This site on a CENP-V/GFA domain-containing protein from Pseudomonadota posed a mixed chemical problem: an antibody Fv had to cover hydrophobic side chains on the target's strands while accommodating the charged and polar groups around them. All structures and binding effects described here were computed, and none was measured.

Target sequence: MNPDIKEASGACHCGTVRFRVKLSDGLHSARRCTCSYCRMRGAVAVSADLDGLEILEGEDALTLYTFNTGTAKHFFCSKCGIYTFHQRRSNPRQFGVNAACLEGVSPFDFKVIPINDGINHPSDNPDQTGSCIIGYLYYKSETT

Starting Fv: VH: QVQLQESGPGLVKPSQTLSLTCSFSGFSKRTRLIFWGWIRQPSGKGLEWLAYIFPGGETLYNPSLKSRLTISKDTSKNQVSLKITSVTAADTAVYFCARATISTFDYWGQGTLVTVSS VL: DIQMTQSTSSLSASVGDRVTITCRASQRISEALAWYQQKPGKAVKLLIYYAEKLYSGVPSRFSGSGSGTDYTLTISSLQQEDFATYFCQQMLDMPPTFGQGTKLEIK

Predicted structure:
């Protein structure tokens, strides 16, 4: 896994939705979030530029989910149910992208994944960008 | 080149249903995530968003008009349609269709005037 | 709903002037703000998105700035074709909402 990649291709599990992203900070932005929706889907997300998302195939299979104010816009494949990407609530200039959808990327290759506070969200406190991390998940392989 | 054009009845009587169609062309398959919207502008007033329709068929409506609005699309004809039921004089406006991205309306039609009058 | 306010409804200026148009949101919108140009009988044009990004094909004399609740559109050297109505729009929360517009007129 090359954590400094700048662009990546991705797909849902069934391959119907195919896309390309321009990553804002390679794979270094990998994280999870505690907000009510994010905790249920359990995905590791990475950040991509708002202008850097291209839909290559399967636009008609992308299903939108929104809740509350509709600030975040979440997309998943209608055929296989896999979350692909979402417009971020915490930084609307960016998409969050399911790292597991990216070619050559496994969420289990991340040794440490920060957990962002989705309950006390930075958009509710404009000065709290760095204070949003409330914990970490660690991966330890049994084979080492 | 992206082109959008509204088509509508011009004049509608009160209590009837207003039907609008937007025809679009010139879109590349390899484009940003896009969806379609309708916006209206009553004479001498501001712009009011009415509805979105997303590629997967999901719809979102302005809550103040939600019970009266239906947006639909026909991908085979490159068309998006809007219906407004039970119209009154307050529905007199120029109606625009527009292409939306997640943050902006990047292409608009020229608008079509609809007058609600007996 | 997030209300967008353009306190100036019309503004008079001459070709070559530097013009600033303002827009205020009723709450913070995280720079999710666009600027549009509307001319009679013509399609509305997107100028600026995400407060400061210039849309493709828009002349560089247009610029946007702002944060929090206060945003501005600036035309650095006004041209004859720039006389139009300008309005802002937030796209942070549903529903998307627009300012009332500022009409830029020849002095």
């Amino acid at each position: 896994m090359n954590p400094d990649i700048k662009e990546a291709s991705g797909a849902c599990h069934c391959g119907t939705v195919r896309f390309r992203v321009k990553l804002s900070d390679g794979l270094h932005s990998a994280r999870r979030c505690t907000c009510s929706y994010c905790r249920m889907r359990g995905a590791v997300a990475v950040s991509a530029d708002l202008d850097g998302l291209e839909i290559l195939e399967g636009e008609d299979a992308l299903t939108l989910y929104t809740f509350n104010t509709g600030t975040a816009k979440h997309f998943f494949c209608s055929k296989c149910g896999i979350y692909t990407f979402h417009q971020r609530r915490s930084n609307p200039r960016q998409f969050g992208v399911n790292a597991a959808c990216l070619e050559g990327v496994s969420p289990f290759d991340f040794k440490v994944i920060p957990i962002n506070d989705g309950i006390n969200h930075p958009s509710d406190n404009p000065d709290q960008t760095g204070s949003c991390i409330i914990g970490y998940l660690y991966y330890k392989s049994e084979t080492t | 080149q992206v082109q959008l054009q509204e088509s509508g009845p011009g004049l509608v009587k009160p209590s009837q249903t207003l039907s609008l169609t937007c025809s679009f062309s010139g879109f590349s398959k390899r484009t940003r995530l896009i969806f379609w919207g309708w916006i209206r502008q009553p004479s001498g007033k501001g712009l009011e968003w009415l509805a979105y329709i997303f590629p997967g068929g999901e719809t979102l409506y302005n809550p103040s008009l939600k019970s009266r609005l239906t947006i639909s699309k026909d991908t085979s004809k490159n068309q998006v349609s809007l219906k407004i039921t039970s119209v009154t004089a307050a529905d007199t406006a120029v109606y625009f269709c527009a292409r939306a991205t997640i943050s902006t309306f990047d292409y608009w039609g020229q608008g079509t005037l609809v007058t609600v009058s007996s | 709903d997030i209300q967008m306010t353009q306190s100036t409804s019309s503004l008079s200026a001459s070709v070559g002037d530097r013009v600033t148009i303002t827009c205020r949101a009723s709450q913070r919108i995280s720079e999710a703000l666009a600027w549009y140009q509307q001319k009679p009988g013509k399609a509305v044009k997107l100028l600026i998105y995400y407060a400061e990004k210039l849309y493709s094909g828009v002349p560089s004399r247009f610029s946007g700035s702002g944060s929090g609740t206060d945003y501005t559109l600036t035309i650095s050297s006004l041209q004859q074709e720039d006389f139009a109505t300008y309005f802002c729009q937030q796209m942070l929360d549903m529903p998307p909402t627009f300012g009332q517009g500022t009409k830029l007129e020849i002095k």

Numbering is sequential along each chain rather than by an antibody scheme. Antibody residues are marked heavy-chain or light-chain, and unmarked residues belong to the target.

Trial 1 applied heavy-chain I34V + light-chain R28S to the starting design, in which the isoleucine grazed target Glu59 and the arginine grazed target Pro126. Predicted binding was essentially unchanged, so the starting design remained the current lead. The valine still brushed Glu59, the serine made no lasting contact, and some light-chain packing on Thr69, Thr71 and Pro92 disappeared at little apparent cost.

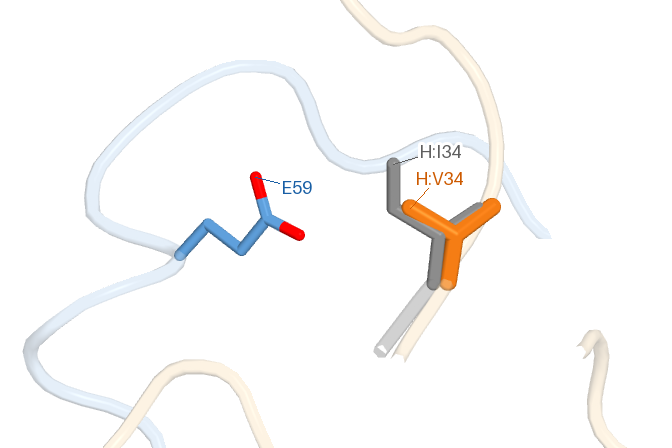
Heavy-chain I34V beside target Glu59, with the old side chain gray, the new one orange and the target blue. Throughout, dashed lines are the polar contacts of just the one model drawn; the discussion ignores those that don't recur across predictions.

Trial 2 introduced heavy-chain G56Y + E58S in CDR-H2, where the glycine lay lightly against Glu59, Asp60 and Leu62 and the glutamate rested on Thr63. Predicted binding was greatly reduced. No reliable bound arrangement emerged, so contacts could not explain the loss, although a tyrosine may not fit where glycine did.

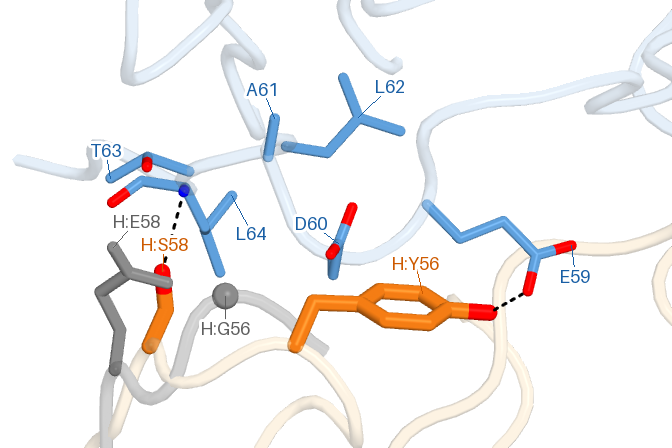
Heavy-chain G56Y + E58S with target residues Glu59 through Leu64.

Heavy-chain K29S + L33S, in trial 3, replaced a CDR-H1 lysine without a steady partner and a leucine that met Phe75. The pair sharply reduced predicted binding, and the Fv could not be placed with confidence. Exchanging leucine for a small polar residue plausibly uncovered hydrophobic surface, though its effect was not isolated.

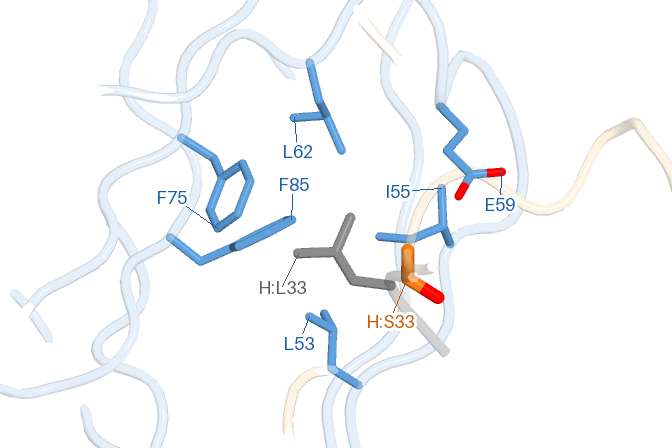
Heavy-chain L33S, overlaid on the earlier pose, near target Leu53, Ile55, Phe75 and Phe85.

Trial 4 tested heavy-chain P55K + G56L, removing a proline that leaned on Glu59 and the glycine beside it. Predicted binding was reduced. The lysine reached Asp60 without forming a salt bridge, and the new leucine found no steady partner. Heavy-chain Leu33 gained hydrophobic contacts while the light chain lost some packing. Proline and glycine both have unusual backbone preferences, so the loop's shape may have suffered.

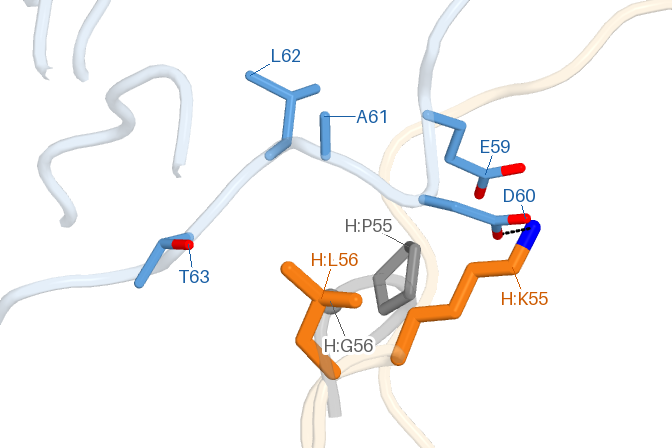
Heavy-chain P55K + G56L with target residues Glu59 through Thr63.

In trial 5, the substitutions were heavy-chain I102T + light-chain E31W. The CDR-H3 isoleucine sat among Leu50, Lys73, Phe75, Gln87 and Phe95, whereas the glutamate only skimmed Arg93. A large reduction in predicted binding followed, with no dependable model of the complex. Threonine was probably too small and polar for this largely hydrophobic pocket, but the bulky tryptophan could also have contributed.

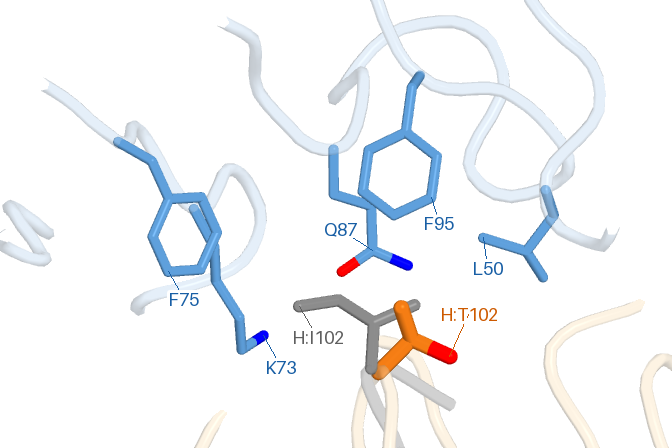
Heavy-chain I102T, overlaid on the earlier pose, among target Leu50, Lys73, Phe75, Gln87 and Phe95.

Trial 6, heavy-chain I102L + light-chain D93E, changed the same isoleucine and a CDR-L3 aspartate that touched Thr69 and hydrogen-bonded to Thr71. Predicted binding improved, and this variant became the current lead. The leucine kept all five pocket contacts and added a backbone hydrogen bond to Gln87, while the glutamate retained only Thr69. Different branching may have seated CDR-H3 better without sacrificing hydrophobicity, although either substitution could have supplied the gain.

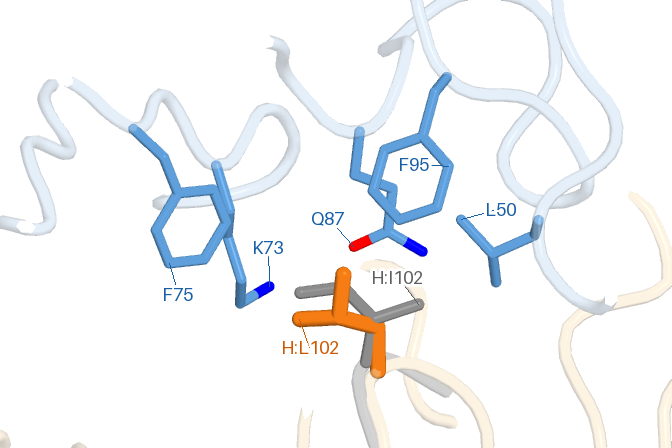
Heavy-chain I102L among target Leu50, Lys73, Phe75, Gln87 and Phe95.

Trial 7 combined heavy-chain T31R + light-chain L92Y. The threonine shared a backbone hydrogen bond with Ile55, and the leucine lay against Thr71 and Pro92. The combination improved predicted binding and was carried forward. The tyrosine preserved both contacts and hydrogen-bonded to the Arg89 backbone, whereas the new arginine merely grazed Ile55 in this model. A ring that both packs and offers a hydroxyl was a plausible, unisolated source of the benefit.

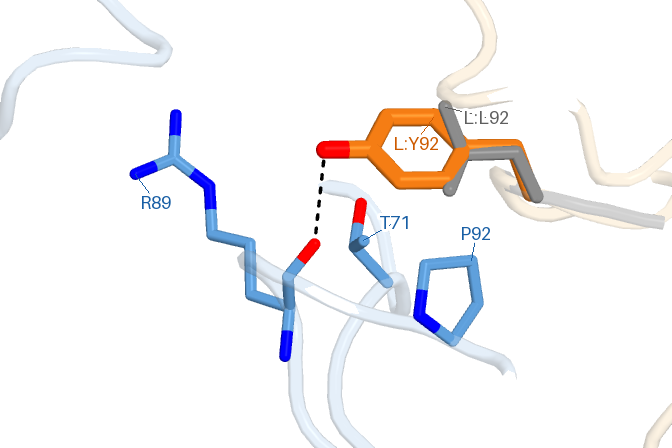
Light-chain L92Y with target Thr71, Arg89 and Pro92.

Heavy-chain R30L + E58H made up trial 8. The arginine, initially paired with Glu54, by now had no steady contact, and the glutamate touched Thr63 and Leu64. With predicted binding about unchanged, the current lead stood. The leucine made no lasting contact, the histidine kept Thr63, and heavy-chain Arg31 picked up Glu54, suggesting that neither original charge was essential.

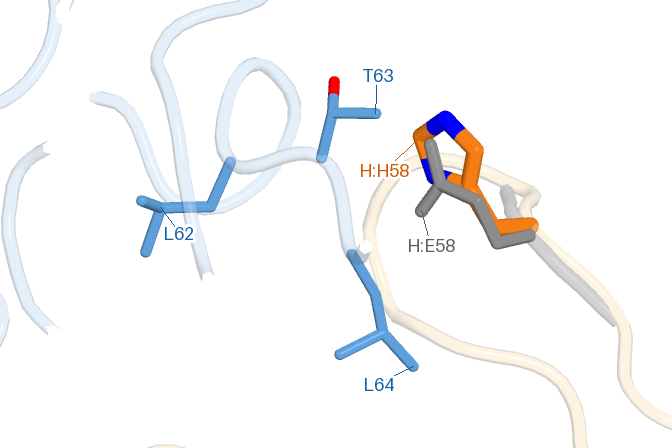
Heavy-chain E58H with target Leu62, Thr63 and Leu64.

Trial 9 examined heavy-chain L102N + light-chain M94N, replacing the pocket leucine and a methionine that touched Gly70 and bonded backbone to backbone with Thr69. Predicted binding was strongly reduced. Heavy-chain Asn102 retained only Leu50, and light-chain Asn94 kept the backbone bond but lost Gly70. New hydrogen bonds elsewhere did not compensate. As with threonine, the pocket appeared poorly suited to a polar side chain.

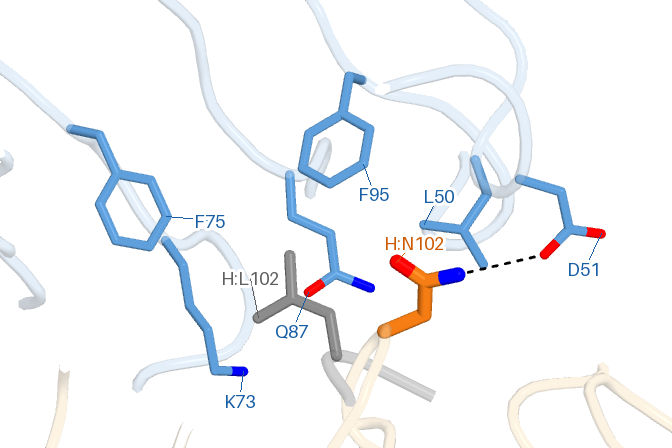
Heavy-chain L102N with target Leu50, Lys73, Phe75, Gln87 and Phe95.

In trial 10, heavy-chain E58Q + light-chain S30N altered the glutamate on Thr63 and Leu64 and a CDR-L1 serine on Pro92. Predicted binding was improved, and both substitutions entered the current lead. The glutamine hydrogen-bonded to the Leu64 backbone and the asparagine to the Arg89 backbone, although heavy-chain Leu102 lost its bond to Gln87. Side-chain amides can both donate and accept hydrogen bonds, which probably suited these exposed stretches of main chain.

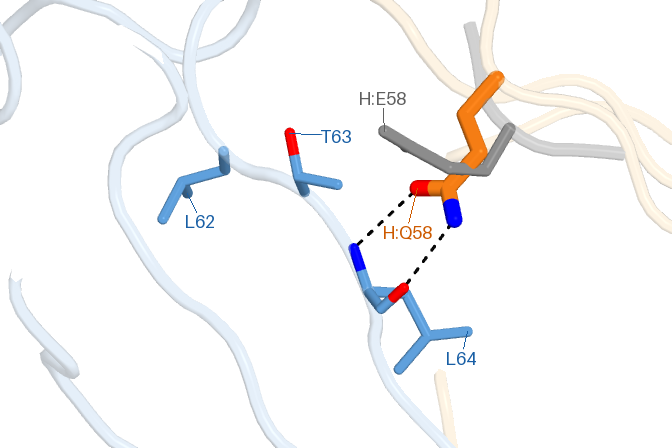
Heavy-chain E58Q with target Leu62, Thr63 and Leu64.

Trial 11 paired heavy-chain L33I + G56L, at a leucine contacting Leu53 and Phe75 and the glycine bordering Glu59 and Asp60. The result was reduced predicted binding. Yet the isoleucine added Ile55, Phe85 and Phe95, and the new leucine reached Asp60 and Thr63. Contacts with Lys73 were lost elsewhere, so the extra packing may have come at the price of loop strain or a shifted fit.

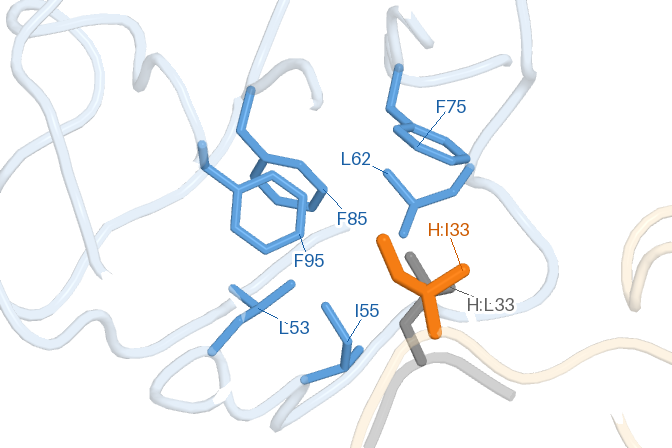
Heavy-chain L33I with target Leu53, Ile55, Phe75, Phe85 and Phe95.

Light-chain Y49E + Y50L, in trial 12, replaced a framework tyrosine grazing Asp51 and a CDR-L2 tyrosine engaging Leu50, Asp51 and Arg93. Predicted binding stayed roughly unchanged, and the pair was not adopted. The glutamate had no steady partner, and the leucine kept only Arg93, including its backbone hydrogen bond. The tyrosines' contacts with Asp51 therefore seemed dispensable.

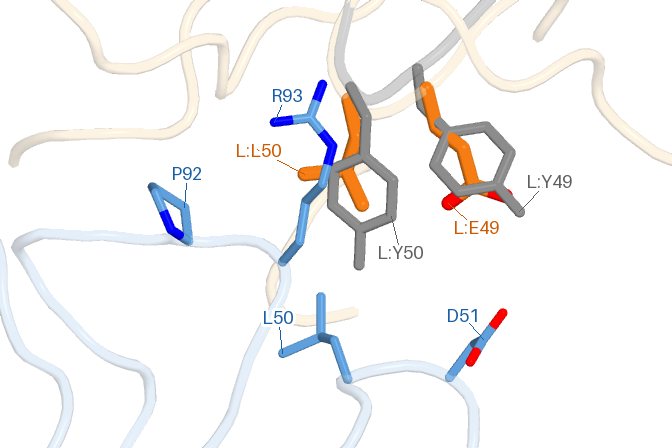
Light-chain Y49E + Y50L with target Leu50, Asp51, Pro92 and Arg93.

Trial 13 introduced heavy-chain F35G + light-chain E52D. The phenylalanine had no persistent target contact, while the glutamate formed a salt bridge with Arg93. Predicted binding was greatly reduced. The aspartate preserved the bridge, but heavy-chain Leu102 lost Leu50 and Lys73. The phenylalanine may have supported the binding loops from within the Fv, a role that target contacts alone could not establish.

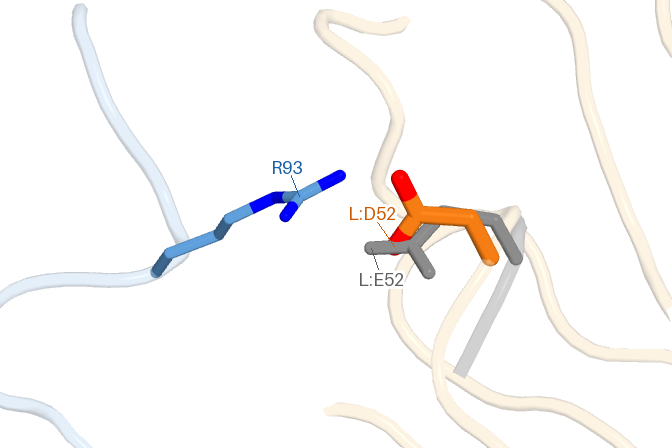
Light-chain E52D with target Arg93.

Trial 14 tested heavy-chain L60M + light-chain Y92N. The leucine brushed Leu64, and the tyrosine engaged Thr71, Lys73, Arg89 and Pro92. These substitutions reduced predicted binding. Both new residues made only glancing contacts, and the hydrogen bonds to Lys73 and Arg89 disappeared. Asparagine probably lacked the ring's reach and surface, consistent with trial 7.

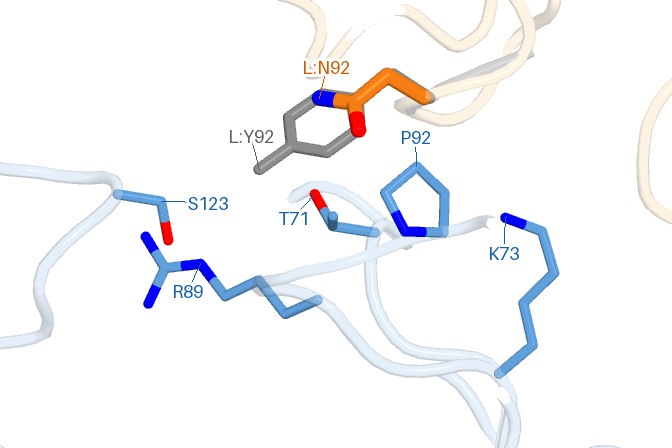
Light-chain Y92N with target Thr71, Lys73, Arg89 and Pro92.

The best design overall came from trial 10 and carried heavy-chain T31R + E58Q + I102L and light-chain S30N + L92Y + D93E. Its predicted binding was greatly improved over the start, and its interface was modelled with confidence.

Final Fv: VH: QVQLQESGPGLVKPSQTLSLTCSFSGFSKRRRLIFWGWIRQPSGKGLEWLAYIFPGGQTLYNPSLKSRLTISKDTSKNQVSLKITSVTAADTAVYFCARATLSTFDYWGQGTLVTVSS VL: DIQMTQSTSSLSASVGDRVTITCRASQRINEALAWYQQKPGKAVKLLIYYAEKLYSGVPSRFSGSGSGTDYTLTISSLQQEDFATYFCQQMYEMPPTFGQGTKLEIK

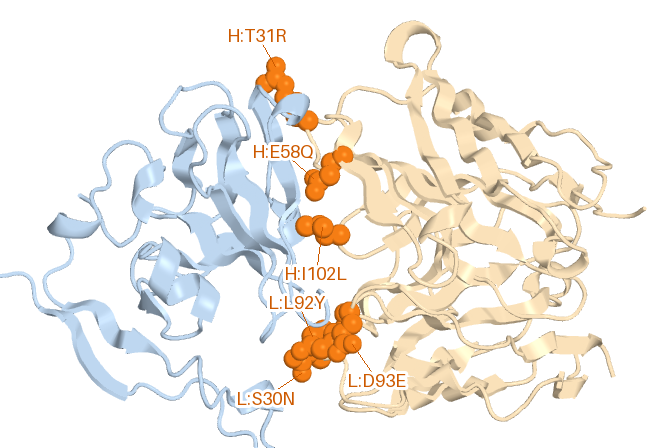
The final complex, with the target pale blue, the Fv pale orange and side chains differing from the start as orange spheres.

Because substitutions came in pairs, individual preferences remained inferences. The predictions favored leucines at heavy-chain positions 102 and 33, covering the hydrophobic surface around target Phe75. Around that center, they favored side chains able to hydrogen-bond to the target backbone: heavy-chain Gln58 at Leu64, and light-chain Asn30 and light-chain Tyr92 at Arg89. The final model also held salt bridges from light-chain Glu52 to Arg93 and light-chain Lys53 to Asp51, plus backbone pairing of heavy-chain Arg31 with Ile55 and light-chain Met94 with Thr69. The predictions disfavored variants with small polar residues at heavy-chain 33 or 102, bulk in place of heavy-chain Gly56, or loss of the ring at heavy-chain Phe35 or light-chain Tyr92.